# Interface mutations in a minibinder against Immunity protein 8

The target was Immunity protein 8 from Actinomycetes.

Target sequence: MRAAVRHFISPDVDLEDFRPNDPDDFSFLLQALVGPADGEGSESVQFNVCTLTSLTSTVSSERVLFGRSLVIVGTSKIGEILDVVRAAIERVEAGTWAEVGERLARLGYYEFEDPYVG

Starting binder sequence: SREEERKNARDAFDLFAERISAFLDKVEKDGKPMTDEQENYASYRLRMADASIKEGRKKGLFPEKTLKEMEEIVKKKRAVFEKFKAIKDAQ

Backbone model:
Amino acid sequence: MRAAVRHFISPDVDLEDFRPNDPDDFSFLLQALVGPADGEGSESVQFNVCTLTSLTSTVSSERVLFGRSLVIVGTSKIGEILDVVRAAIERVEAGTWAEVGERLARLGYYEFEDPYVG
Amino acid sequence: SREEERKNARDAFDLFAERISAFLDKVEKDGKPMTDEQENYASYRLRMADASIKEGRKKGLFPEKTLKEMEEIVKKKRAVFEKFKAIKDAQ
């Protein structure tokens, strides 16, 4: 089974008109709704997209940060960012959807791992 | 297609709304004040449901009646979240 991105959405920014105040210093949440390429259903994989400058501020505050689900960018061109994320997701293929989910969880926060939801 | 785009947007909203409902049910069942992490989780899920509504409105994917119904669903869930946040803040 192969992963396909159905939809990208952000609660923080307009992905269709992305204009950060500082193109070298931003961060935002990115949700990808993902399902089987030849089937039905959607599940959510979450990423934190950030520039190196924004990440530096976070690490200064947090002191130690685990890097899972980070998409560290050197561009503010939203099309380039989304193309790379889509490609990373859509190259995931495994024998079962559960195995696809396990591999997606290595890229971002996958909803079936969510400790708050059963 | 337009129909596919509408389905994807609706599926996104339904997913986020369902996830926040399940979370708030778990918080209520546990009977404990929310942690900072739990509060952040609920806040983000509410924002994602809102983002789905905003996208649907901007792209004209749903009738105004449907958008109003989606907004009412989020408003109810936010009210429940605010109740638990008030309990936490009273600690």

All structures and binding changes were computed rather than measured, and reflect how a structure prediction rated each variant's interface.

## 1. Glu37Asp + Tyr41Gln

In binder helix 2, Glu37 grazed target Tyr116, while Tyr41 lay against target Asp114 and Tyr116 and hydrogen-bonded to the former. The double mutant ranked level with the baseline, which stayed in place. Asp37 made no stable contact, and Gln41 hydrogen-bonded to target Tyr109, possibly offsetting the lost ring contacts.

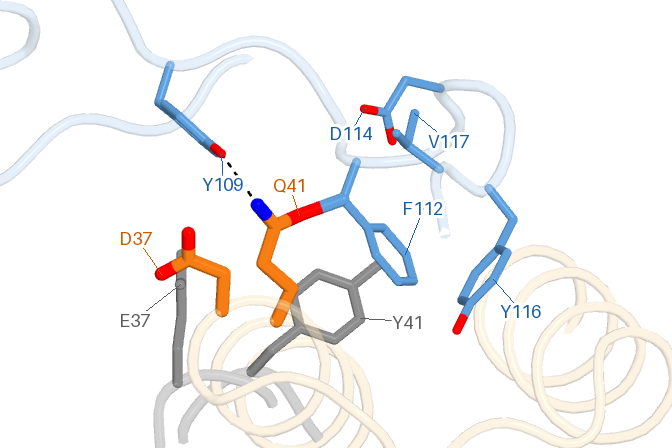
Glu37Asp + Tyr41Gln, with old side chains in gray, new ones in orange, and target residues including Tyr109, Asp114 and Tyr116 in blue. In every panel, a dashed line is a polar contact in that particular model; some don't hold up in repeat predictions, and the text doesn't count them.

## 2. Ala22Gly

Ala22, in binder helix 1, had no lasting contact with the target. Removing its methyl group left predicted binding essentially unchanged. Gly22 also made no contact, and a new hydrogen bond from binder Arg45 to target Ser44 brought no evident benefit.

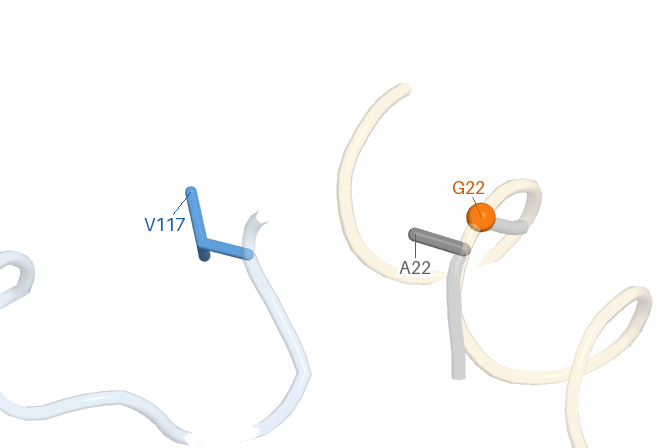
Ala22Gly beside target Val117.

## 3. Lys59Arg

Lys59, in binder helix 2, rested on target Glu16 and formed a salt bridge with it. Arginine ranked about the same. It only brushed target His7, suggesting that the salt bridge was dispensable.

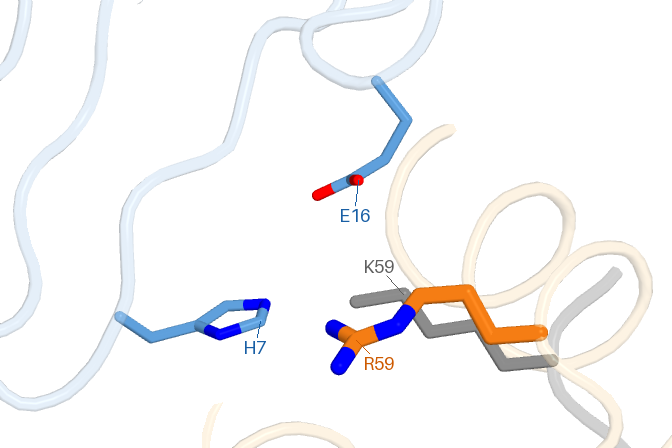
Lys59Arg with target His7 and Glu16.

## 4. Ala79Glu

Ala79 sat in binder helix 3, away from the interface. Glutamate made no appreciable difference to the ranking, probably because it too was out of the target's reach.

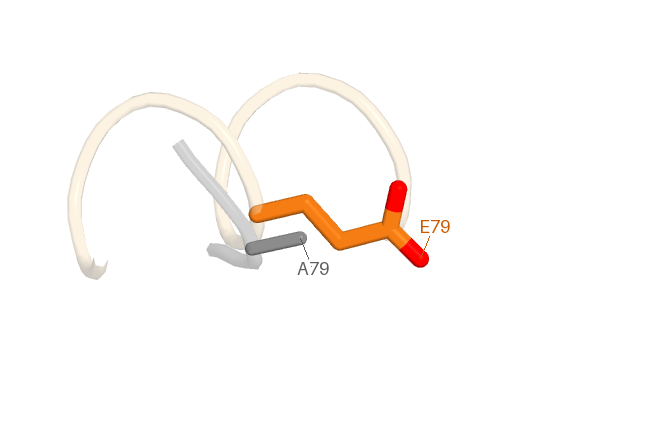
Ala79Glu, with no target residue close enough to show.

## 5. Glu55Leu

Glu55, in binder helix 2, hydrogen-bonded to target His7 but lay near the like charge of target Glu16. Leucine was predicted neither to boost nor to diminish binding. It touched both residues only lightly, so relief from repulsion may have balanced the lost hydrogen bond.

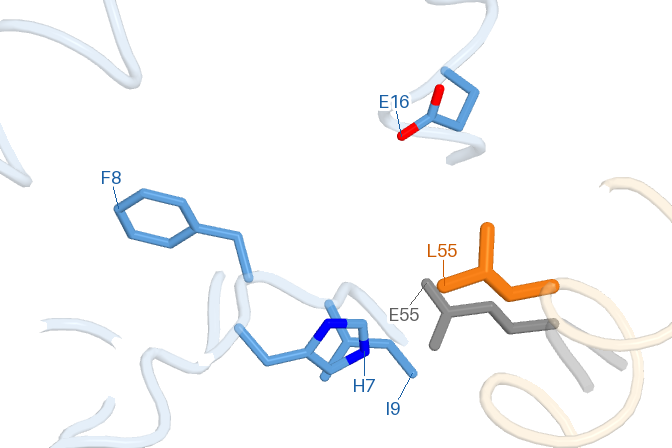
Glu55Leu with target His7, Phe8, Ile9 and Glu16.

## 6. Glu37Val

Valine replaced binder Glu37, which had only glancing contact with target Tyr116. The ranking held steady. Val37 found no consistent partner, and several other contacts disappeared, including the salt bridge from binder Arg45 to target Asp114, implying that they contributed little.

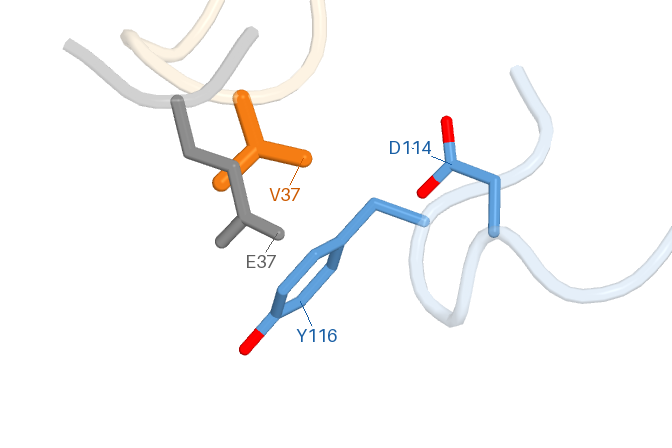
Glu37Val near target Asp114 and Tyr116.

## 7. Arg45Met

Arg45, in binder helix 2, formed a salt bridge with target Asp114. The methionine variant ranked on a par with the baseline. Met45 leaned on target Phe112, while binder Lys26 took over the pairing with Asp114, which may have compensated for the missing charge.

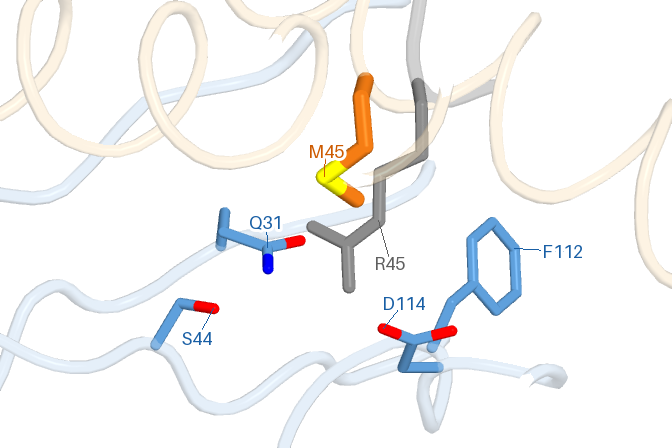
Arg45Met with target Gln31, Ser44, Phe112 and Asp114.

## 8. Ala22Met

Binder Ala22, which did not engage the target, was lengthened to methionine. Predicted binding stayed much the same. Met22 reached target Val117, but this added nonpolar contact apparently counted for little.

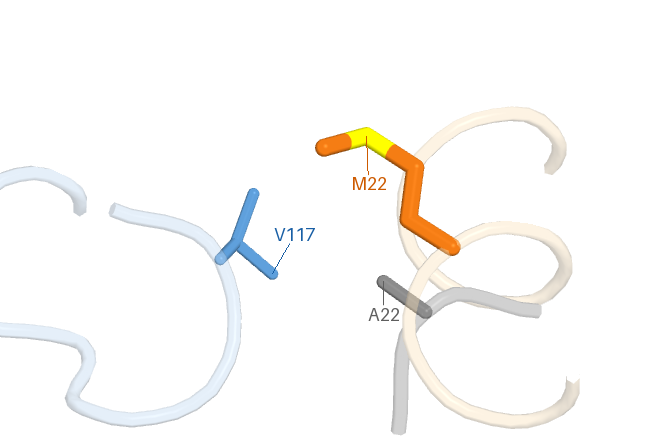
Ala22Met beside target Val117.

## 9. Met48Leu

Met48, in binder helix 2, sat against target Pro11 and Gln31. Leucine ranked better, and this variant replaced the starting design as the baseline. Leu48 had the same partners, so the contacts alone did not explain the gain. Its branched, less flexible side chain may have fitted that surface more snugly.

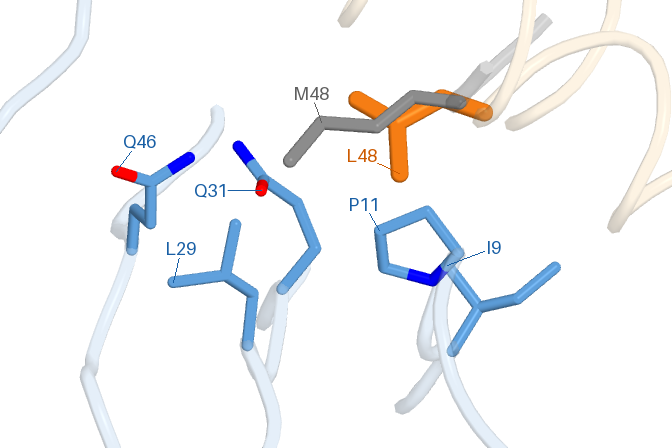
Met48Leu among target Ile9, Pro11, Leu29, Gln31 and Gln46.

## 10. Asn8Gln + Arg45Leu

Asn8, in binder helix 1, lay against target Arg6 and hydrogen-bonded to its backbone, while binder Arg45 now paired with target Glu111. Together, the mutations were predicted to diminish binding, and they were dropped.

Gln8 still touched Arg6 but lost the hydrogen bond, and Leu45 traded the salt bridge for contact with target Phe112. Binder Lys7 and Ala12 also parted from target Glu40 and Leu33, respectively. The longer amide may have loosened helix 1, although neither mutation was tested alone.

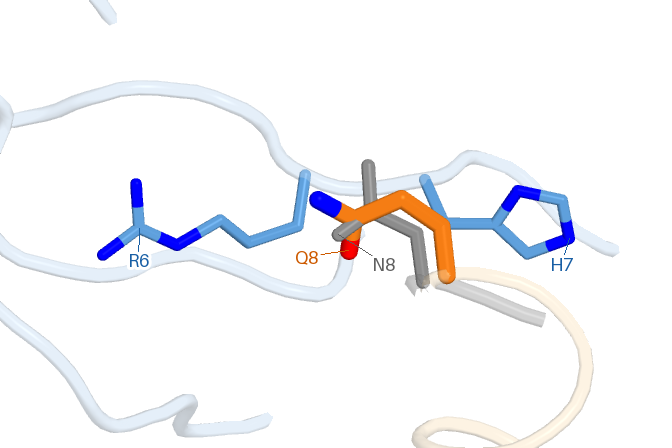
Asn8Gln with target Arg6 and His7.

## 11. Tyr44Phe

Tyr44, in binder helix 2, covered target Pro11, Leu29 and Gln46 and hydrogen-bonded to target Gln31 and Gln46. Removing its hydroxyl left the ranking about where it was. Phe44 touched all of these residues without hydrogen bonding, suggesting that those bonds offered little net benefit.

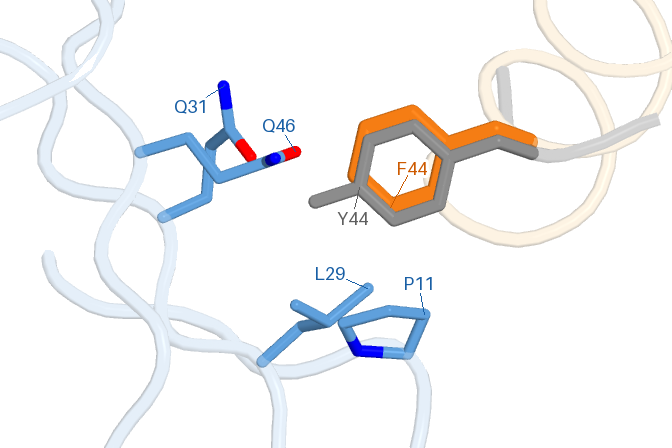
Tyr44Phe with target Pro11, Leu29, Gln31 and Gln46.

## 12. Asn8His

Histidine replaced binder Asn8, the hydrogen-bond partner of the target's Arg6 backbone. No clear change in binding was predicted. His8 preserved both the bond and the packing, presumably because a ring nitrogen could stand in for the amide.

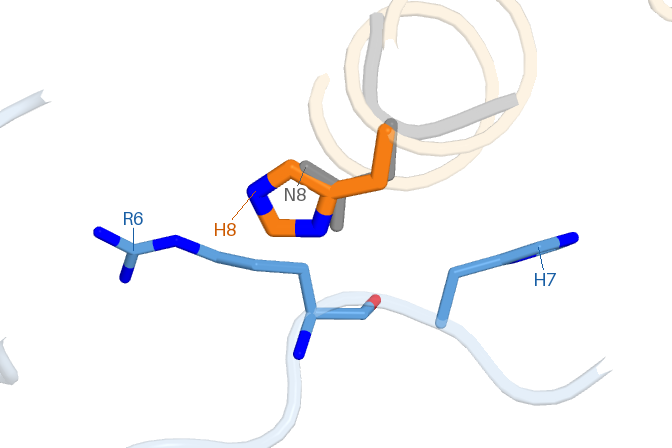
Asn8His beside target Arg6 and His7.

## 13. Tyr44Lys

Binder Tyr44, in contact with target Pro11, Leu29, Gln31 and Gln46, was changed to lysine. The variant ranked alongside the baseline. Lys44 kept only the packing against Leu29 and Gln46, so its aliphatic stem seemed an adequate substitute for the ring.

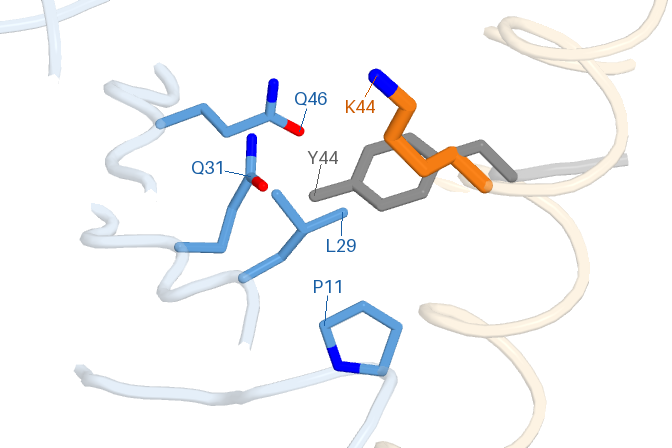
Tyr44Lys among target Pro11, Leu29, Gln31 and Gln46.

## 14. Asn8Ile

Binder Asn8, bonded to the backbone of target Arg6, was mutated to isoleucine. This variant ranked worse and was set aside. Ile8 rested on target His7 instead, and binder Lys7, Ala12 and Lys59 lost contacts with target Glu40, Leu33 and Glu16, respectively. Isoleucine's side chain cannot hydrogen-bond, and together with the glutamine and histidine variants, the result suggested that the bond to Arg6 anchored helix 1.

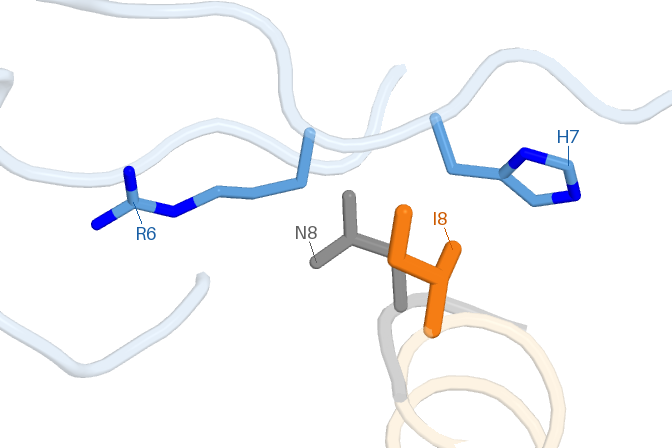
Asn8Ile near target Arg6 and His7.

## 15. Tyr41Arg + Glu55Gln

Binder Tyr41 lay against target Asp114 and Tyr116, and binder Glu55 hydrogen-bonded to target His7. Changing both was predicted to boost binding, and the pair joined Leu48 in the baseline.

Arg41 hydrogen-bonded to target Tyr109. Gln55 kept the His7 bond, added one to the backbone of target Phe8 and touched target Ile9. An amide can donate hydrogen bonds as well as accept them, and both mutations made the binder less negative, which may have suited this acidic surface. Their separate contributions were unresolved.

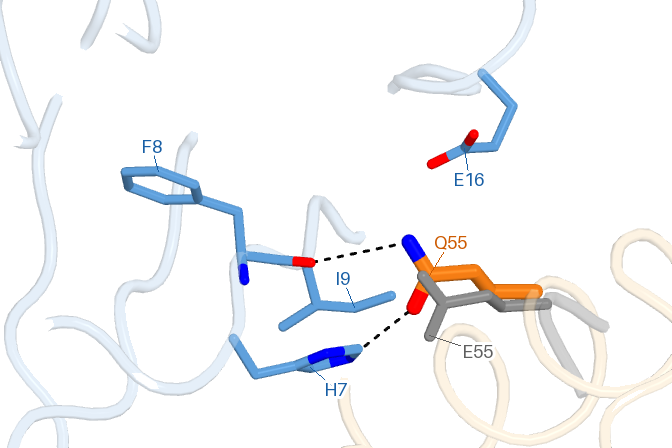
Glu55Gln with target His7, Phe8, Ile9 and Glu16.

## 16. Phe23Val

Phe23, in binder helix 1, had touched target Tyr116 in the starting design but had no stable partner in the current baseline. Valine ranked better and was carried forward. Val23 met target Gly118, binder Glu37 and Gln38 reached target Val117, and binder Leu15 contacted target Glu43. The smaller side chain may have let the target's C-terminal loop settle between the helices.

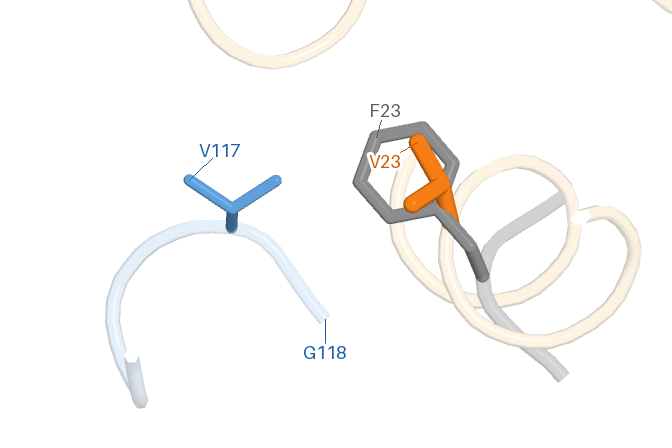
Phe23Val beside target Val117 and Gly118.

## 17. Tyr44Gln

Binder Tyr44 still contacted target Pro11, Leu29, Gln31 and Gln46, hydrogen-bonding to both glutamines. Its replacement with glutamine was predicted to boost binding and entered the baseline.

Gln44 retained the Leu29 contact and the Gln46 hydrogen bond. Binder Arg41 now also bonded to Gln46, while binder Val23 lost touch with target Gly118. The compact amide may have allowed a polar network with Arg41. Phenylalanine and lysine had been tested beside Tyr41, so the benefit could depend on that neighbor.

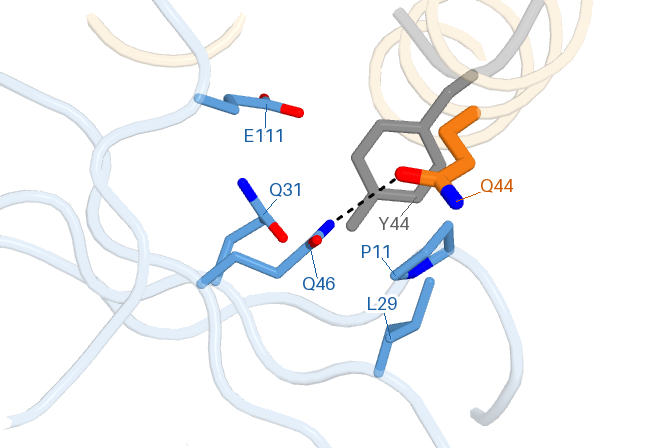
Tyr44Gln with target Pro11, Leu29, Gln31, Gln46 and Glu111.

## Final design and target preferences

The best design carried Phe23Val + Tyr41Arg + Tyr44Gln + Met48Leu + Glu55Gln. It ranked far better than the start, and its interface was predicted with confidence.

Final sequence: SREEERKNARDAFDLFAERISAVLDKVEKDGKPMTDEQENRASQRLRLADASIKQGRKKGLFPEKTLKEMEEIVKKKRAVFEKFKAIKDAQ

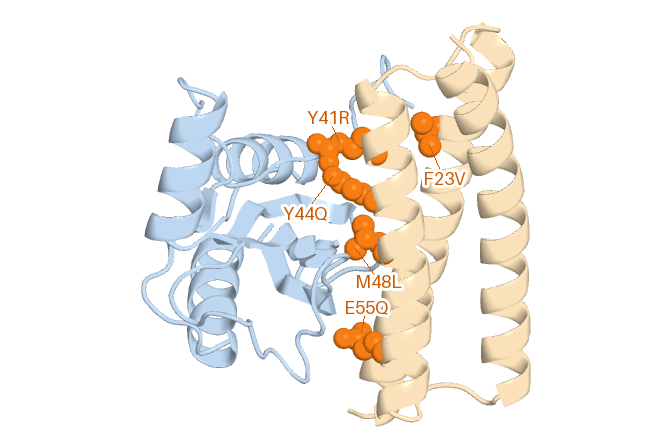
The final complex, with the target in pale blue, the binder in pale orange and the mutated side chains as orange spheres.

The predictions favored a nonpolar center bordered by hydrogen bonds. Leucine was preferred to methionine at binder position 48, against target Pro11 and Gln31. Binder Ala12, Phe16 and Ala51, which were never varied, extended this patch over target Ile9, Leu33 and Phe112.

Around the center, the favored binder had asparagine or histidine at position 8 to bond with the target's Arg6 backbone, and glutamine at 44 facing target Gln46. Arginine at 41, which ultimately formed a salt bridge with target Glu111, was favored jointly with glutamine at 55, beside target His7. Near the target's C-terminal loop, valine outranked phenylalanine at binder position 23.

Mutations at binder positions 22, 37, 45, 59 and 79 brought no predicted gain, even when they added contacts. The main thing to avoid, according to the predictions, was a side chain at binder position 8 that gave up the hydrogen bond to the target's backbone.